# Antibody mutations against a PadR-family regulator

## The target and its site

The target was a PadR N-terminal domain-containing transcription regulator from Actinomycetota. Its site consisted mainly of helices, bordered by loops and strands, and displayed a mixture of charged, polar and nonpolar side chains.

Target sequence: MTSRPSEATEWLDELVIGWVEVHKKSMTTVVLLRIVAEHGPVPAATIGTHYTRRTGWTLNERGLYRTLKRLTGSGLLHLEQVRVARTGLPRHDYRLTDLGERYLERLEGVLDSVG

Starting antibody Fv: VH: EVQLVESGGGLVQPGGSLRLSCAASGFTFSVSSMNWVRQAPGKGLEWVGEIYDETKGYTTHYAESVKGRFTISRDDSKNSLYLQMNSLKTEDTAVYYCARLGNGGLLGGSEEYDTSPWGQGTTVTVSS VL: DIVMTQTPLSLSVTPGQPASISCKSSQSLVDNEGDNQLNWVLQKPGQSPQRLIYEASNRDSGVPDRFSGSGSGTDFTLKISRVEAEDVGVYYCMQDYDPPTFGQGTKLEIK

In silico complex, binder last:
Amino acid sequence: MTSRPSEATEWLDELVIGWVEVHKKSMTTVVLLRIVAEHGPVPAATIGTHYTRRTGWTLNERGLYRTLKRLTGSGLLHLEQVRVARTGLPRHDYRLTDLGERYLERLEGVLDSVG
Amino acid sequence: EVQLVESGGGLVQPGGSLRLSCAASGFTFSVSSMNWVRQAPGKGLEWVGEIYDETKGYTTHYAESVKGRFTISRDDSKNSLYLQMNSLKTEDTAVYYCARLGNGGLLGGSEEYDTSPWGQGTTVTVSS
Amino acid sequence: DIVMTQTPLSLSVTPGQPASISCKSSQSLVDNEGDNQLNWVLQKPGQSPQRLIYEASNRDSGVPDRFSGSGSGTDFTLKISRVEAEDVGVYYCMQDYDPPTFGQGTKLEIK
């Protein structure tokens, strides 16, 4: 066995990690908006579960909460409080606003054009 | 007016137990993740633990120094946060603060969002 | 745990002069959205802590604009453009990327 079998592999891994971080930052909002478009009205925990299933990436839970607050504050999501019929406890569901739907459509168009 | 008021502090012997309470008002407690932070005499701030709101299943996390000994709970119908402290040690001597370390709730508007309230603290002394 | 290191640990400033506090984290605080999960907290003498800055550069409601935060990744700075007597206290940086951890604190005094 060589003492440094993966020096080139380690460099390649570093390059890929760097690219993946840029990719995650650019795509996280799009993926979250897609999930809400497909499953909304939907609570944050469910959004997080779908994110991990689709991407294989983990979200920082604190980060997910911050992102959903930002998207709601930007007018792209609407947050409504509902009561769960079986338990009576409040639940907070997200759905896309009209602006949110248009924003996602425009982002999908951009992504398609890049190929 | 946003308020967090801690109570339940006192003098206790090593190995003893105490239960701290925090009463919240003036913000939407039920959608807020809540925290306990402590400060030993003459020392800096140390995070103790957190409890998430119902939308995240009331999940808790703890600092390693207290894990297994401290339990955080909440009662949203009473706007109350609790810290059960068991097997207390002299190094647990501190002022204990109840805080919302994160931003305010989404339904509370921008004035609530850009805030992070702390209580006035309650003193726990663990001494023989 | 993410270690937060502040410098200096003590500052003595003439009123009206600027002050600058550095905070370094043991790992990047950049979250999935590109936001830095770094807060600045002030504890005035005899008072509870109060947050000044969240996400590295956003002032909390009611915080004067003489306070500004900057930095990204692992290196962060809090600046006070003109120190006033009411600014005395201990300043902490705090990360909120993972379970929170605080820096050691920087004591600001007026000379």

The prefixes H: and L: denote the antibody's heavy and light chains, each numbered sequentially, and unprefixed residues belong to the target. All structures were predicted, and the binding outcomes were computed from them rather than measured. Each design was built on and compared with the best one so far, called the template.

## Design 1: H:Glu50 to Arg

Mutating H:Glu50 to Arg in CDR-H2 was predicted to be damaging. The change reversed a charge and lengthened the side chain. Neither this design nor the starting antibody could be placed reliably on the target, so no contact explained the result, and the start remained the template.

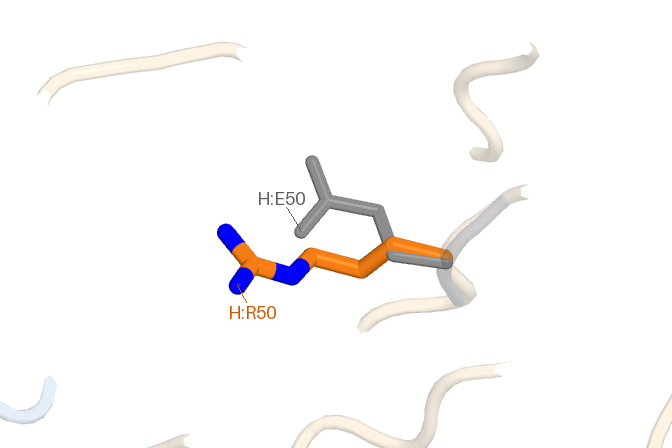
H:Glu50 to Arg, with the old binder laid onto the new pose, the old side chain gray and the new one orange; target residues, blue in close-ups, were too distant to draw. Here and below, any dashes link polar atoms that lie close in one sampled model; the discussion ignores those that don't recur across predictions.

## Design 2: H:Leu106 to Phe and L:Gln37 to Asn

The design combining H:Leu106 to Phe with L:Gln37 to Asn underperformed in silico. It put an aromatic ring in CDR-H3 and shortened an amide side chain in CDR-L1. The binding geometry stayed uncertain, and neither mutation could be blamed individually. Both were dropped.

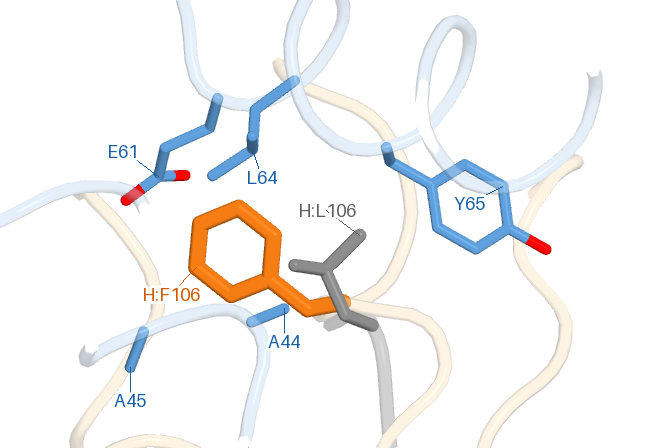
H:Leu106 to Phe near target Ala44, Ala45, Glu61, Leu64 and Tyr65, with the old binder laid onto the new pose.

## Design 3: L:Pro100 to Gln

Changing L:Pro100 to Gln was predicted to be tolerated, with no clear gain or loss. A flexible polar residue replaced a rigid one in CDR-L3, but the model still offered no dependable contacts to interpret. The template was unchanged.

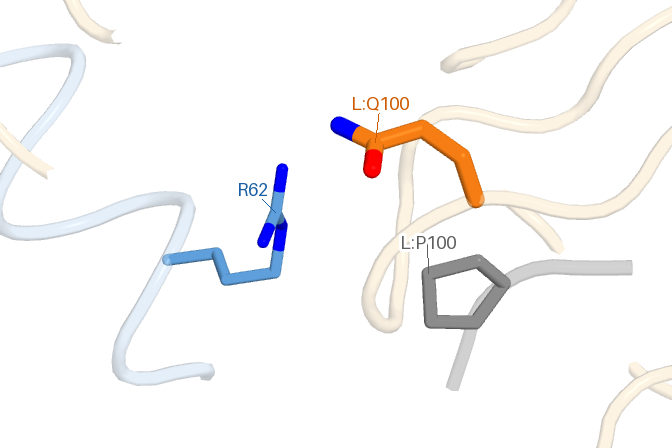
L:Pro100 to Gln beside target Arg62.

## Design 4: L:Asn32 to Asp and L:Asp96 to Gln

With L:Asn32 to Asp and L:Asp96 to Gln, the antibody was expected to be a weaker binder. CDR-L1 gained a negative charge while CDR-L3 lost one. Without a trustworthy complex, the cause remained open, and the pair was discarded.

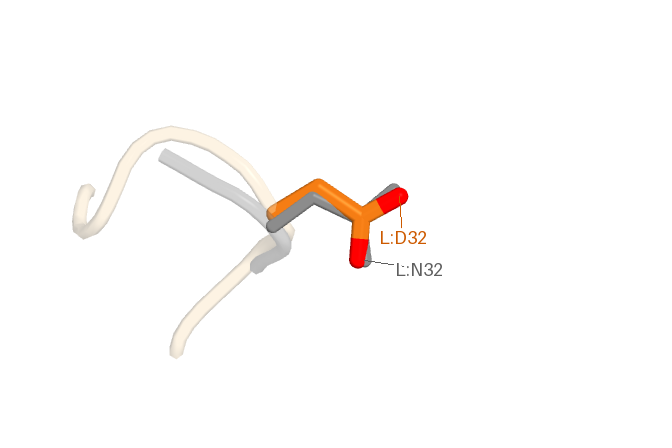
L:Asn32 to Asp, with the old binder laid onto the new pose and no target residue near enough to draw.

## Design 5: H:Thr55 to Ile

The H:Thr55 to Ile design outperformed the template in silico by a wide margin. The antibody now took up a credible position on the target, with this CDR-H2 isoleucine resting against Leu79 and His92 in the target's strands.

Threonine and isoleucine both branch at the beta carbon, but isoleucine carries an ethyl group in place of the hydroxyl. The larger nonpolar surface probably suited the leucine and the histidine ring, and may have avoided the cost of burying a polar group. This design became the template.

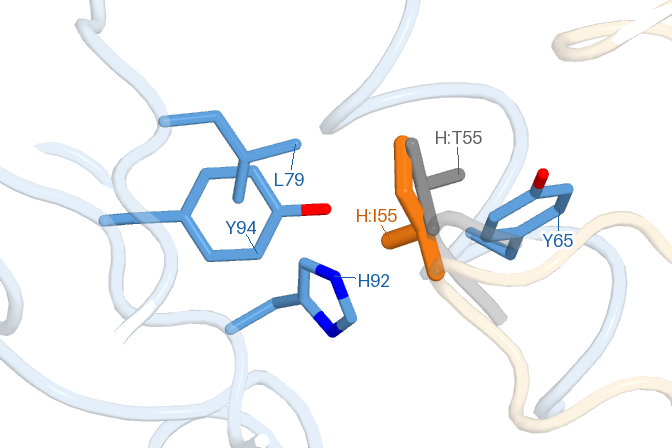
H:Thr55 to Ile among target Tyr65, Leu79, His92 and Tyr94, with the old binder laid onto the new pose.

## Design 6: H:Asp53 to Ile

Mutating H:Asp53 to Ile was predicted to be severely damaging. In the template, this CDR-H2 aspartate formed a hydrogen bond with target Tyr65 and a salt bridge with Lys69. Isoleucine could supply neither, and the antibody no longer had a well-defined placement. The side chain that helped two positions away apparently did not suit these polar partners, so the aspartate stayed.

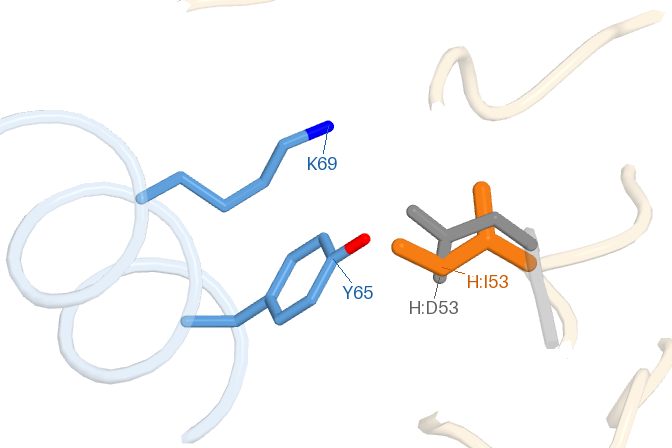
H:Asp53 to Ile beside target Tyr65 and Lys69, with the variant laid onto the template's pose.

## Design 7: H:Tyr52 to His

The H:Tyr52 to His design was expected to be a weaker binder. The CDR-H2 tyrosine had hydrogen-bonded to target Arg62 and leaned against Tyr65, whereas histidine only grazed Arg62. Neighbouring hydrogen bonds also disappeared, from H:Asp53 to Tyr65 and from H:Glu54 to His92. This suggested that the longer tyrosine both reached its own partners and helped position the loop, and it was retained.

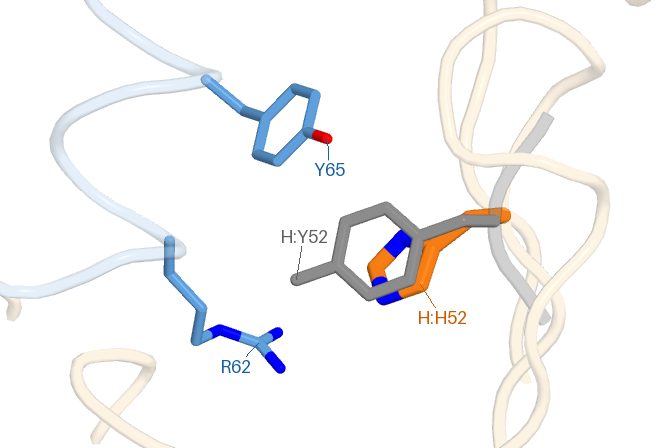
H:Tyr52 to His beside target Arg62 and Tyr65.

## Design 8: H:Gly57 to Asn

Changing H:Gly57 to Asn left performance in silico about the same. The CDR-H2 glycine had made no persistent contact, and asparagine merely brushed target Pro90 and His92. The position seemed to lie at the rim, with room for a side chain but little for this one to grip. The mutation was not carried forward.

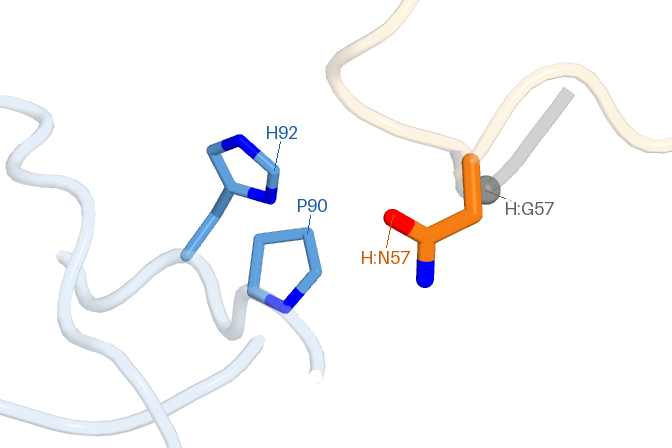
H:Gly57 to Asn near target Pro90 and His92.

## Design 9: H:Asp53 to Ser

With H:Asp53 to Ser, the antibody was expected to be a far weaker binder. The carboxylate that had engaged target Tyr65 and Lys69 was gone, and the modelled complex again became unreliable.

Serine is small and polar, so bulk or hydrophobicity alone could not account for both results at this position. What serine and isoleucine shared was the lack of a carboxylate, which pointed to aspartate's charge and geometry as the important features. The template was kept.

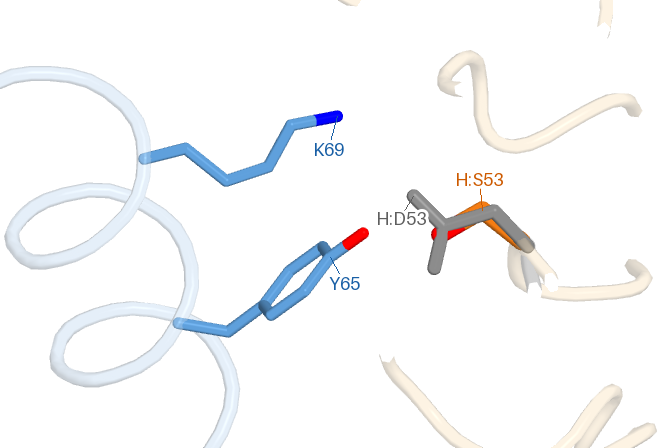
H:Asp53 to Ser beside target Tyr65 and Lys69, with the variant laid onto the template's pose.

## Design 10: H:Asp114 to Arg and L:Asn32 to Phe

Together, H:Asp114 to Arg and L:Asn32 to Phe were predicted to be tolerated, without benefit. The CDR-H3 position had no lasting contact with either charge. In CDR-L1, asparagine had made a backbone hydrogen bond to target Thr28 and touched Leu59. Phenylalanine instead nestled among target Thr28, Leu32, Tyr51, Leu59, Gly63, Leu64 and Thr67.

The broader packing may have only offset the lost hydrogen bond, although the accompanying charge reversal prevented a clean reading. Neither mutation was adopted.

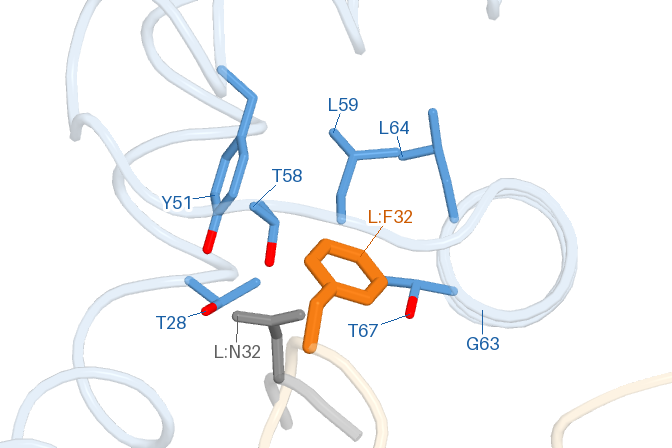
L:Asn32 to Phe among target Thr28, Tyr51, Thr58, Leu59, Gly63, Leu64 and Thr67.

## Design 11: L:Pro99 to Ala

The L:Pro99 to Ala design roughly matched the template in silico. Both residues made only glancing contact with target Arg62 from CDR-L3. Salt bridges from H:Asp53 to Lys69 and from L:Asp96 to Arg66 were lost, so the contacts did not explain the even outcome. The proline stayed.

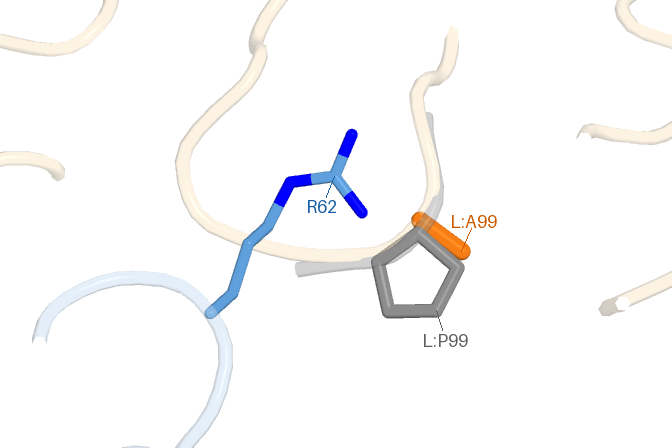
L:Pro99 to Ala beside target Arg62.

## Design 12: H:Tyr52 to Gln and L:Gly34 to Glu

Pairing H:Tyr52 to Gln with L:Gly34 to Glu was predicted to be damaging. Glutamine scarcely reached target Arg62 and reproduced neither the tyrosine's hydrogen bond nor its packing with Tyr65. H:Asp53 lost its bonds to Tyr65 and Lys69, and H:Val31 lost its backbone hydrogen bond to Lys69.

CDR-L1 meanwhile gained contacts. The new glutamate lay against target Lys25, which glycine had only skimmed, while L:Asn32 met Gly63 and L:Gln37 hydrogen-bonded to Arg66. Design 7 made the missing tyrosine a plausible cause of the decline, but neither of these mutations was tested alone. Both were dropped.

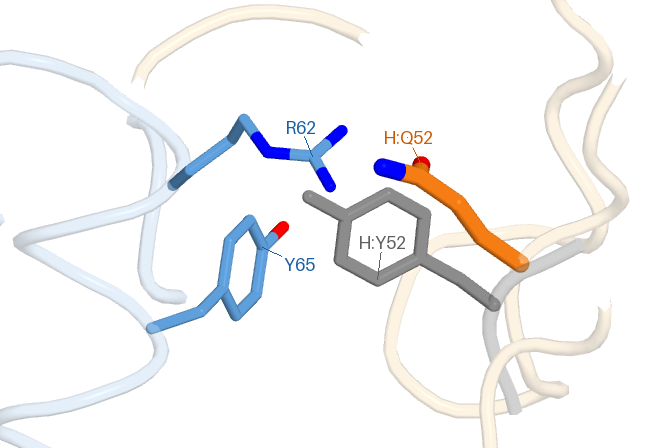
H:Tyr52 to Gln beside target Arg62 and Tyr65.

## Design 13: H:Val31 to Asp and H:Ser33 to Leu

The CDR-H1 mutations H:Val31 to Asp and H:Ser33 to Leu were jointly predicted to be advantageous. Aspartate preserved valine's backbone hydrogen bond to target Lys69. Leucine lightly touched Arg62 and Tyr65, where serine had brushed only Tyr65, and H:Asp53 gained packing against Tyr65.

Extra negative charge near Lys69 may have helped, as may a snugger fit around Tyr65, but the contributions could not be separated. Both mutations entered the template.

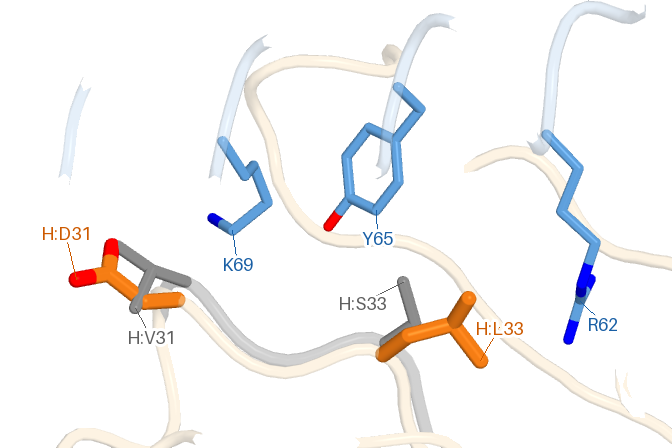
H:Val31 to Asp and H:Ser33 to Leu near target Arg62, Tyr65 and Lys69.

## Design 14: L:Glu33 to Gln

The L:Glu33 to Gln design was expected to bind about as well as the template. Glutamine kept this CDR-L1 position's hydrogen bond to target Thr29 and its packing with Thr67, but gave up the salt bridge to Arg70. A new backbone hydrogen bond from H:Gly104 to Arg70 may have compensated. The glutamate was retained.

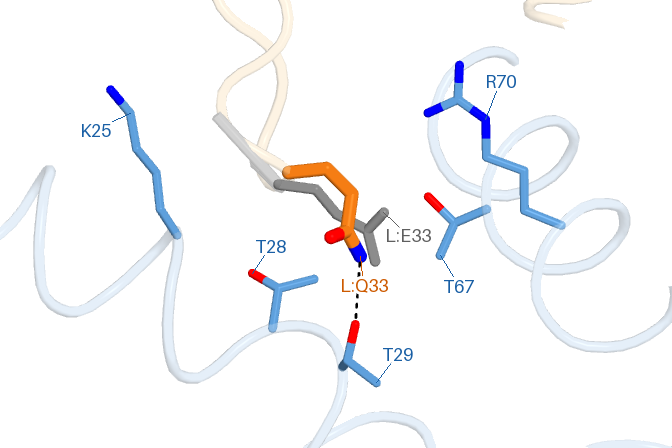
L:Glu33 to Gln among target Lys25, Thr28, Thr29, Thr67 and Arg70.

## The resulting antibody

Design 13 was the best overall, carrying H:Val31 to Asp, H:Ser33 to Leu and H:Thr55 to Ile. It was expected to be a far stronger binder than the start, although its interface was modelled with only moderate confidence.

Final sequence: VH: EVQLVESGGGLVQPGGSLRLSCAASGFTFSDSLMNWVRQAPGKGLEWVGEIYDEIKGYTTHYAESVKGRFTISRDDSKNSLYLQMNSLKTEDTAVYYCARLGNGGLLGGSEEYDTSPWGQGTTVTVSS VL: DIVMTQTPLSLSVTPGQPASISCKSSQSLVDNEGDNQLNWVLQKPGQSPQRLIYEASNRDSGVPDRFSGSGSGTDFTLKISRVEAEDVGVYYCMQDYDPPTFGQGTKLEIK

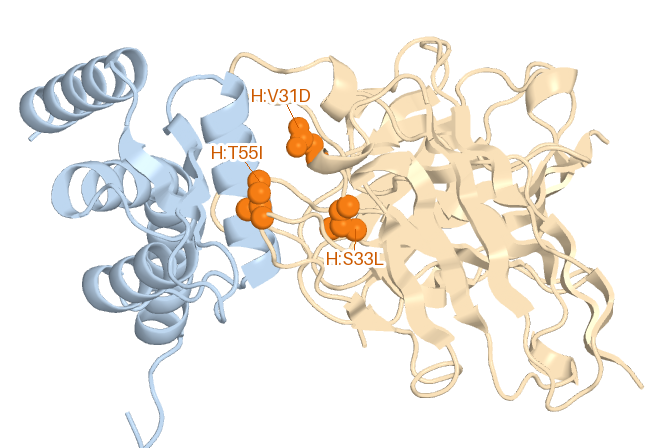
The final complex, with the target pale blue, the antibody pale orange and the side chains of H:Asp31, H:Leu33 and H:Ile55 as orange spheres.

## What the predictions favored

The largest predicted effects arose in CDR-H2. The predictions favored nonpolar H:Ile55 against target Leu79, the carboxylate of H:Asp53 at Tyr65 and Lys69, and the hydroxyl-bearing ring of H:Tyr52 at Arg62 and Tyr65. Nearby, acidic H:Asp31 and nonpolar H:Leu33 were favored as a pair.

Complementary charges surrounded these positions in the final model. H:Glu50 paired with target Arg62, L:Asp96 with Arg62 and Arg66, and H:Lys56 with Glu61. Target Arg70 was shared by L:Glu33, L:Asp35 and L:Glu55, and the charge on L:Glu33 appeared dispensable. Most of these pairings were not tested individually.

The changes to avoid were removing the H:Asp53 carboxylate, replacing H:Tyr52 with a smaller polar residue and reversing the charge of H:Glu50. Extra bulk at H:Gly57, or at L:Asn32 within a double mutant, brought no evident gain. Overall, the predictions favored an acidic surface facing the target's basic helix, supported by aromatic packing at Tyr65 and a nonpolar contact at Leu79.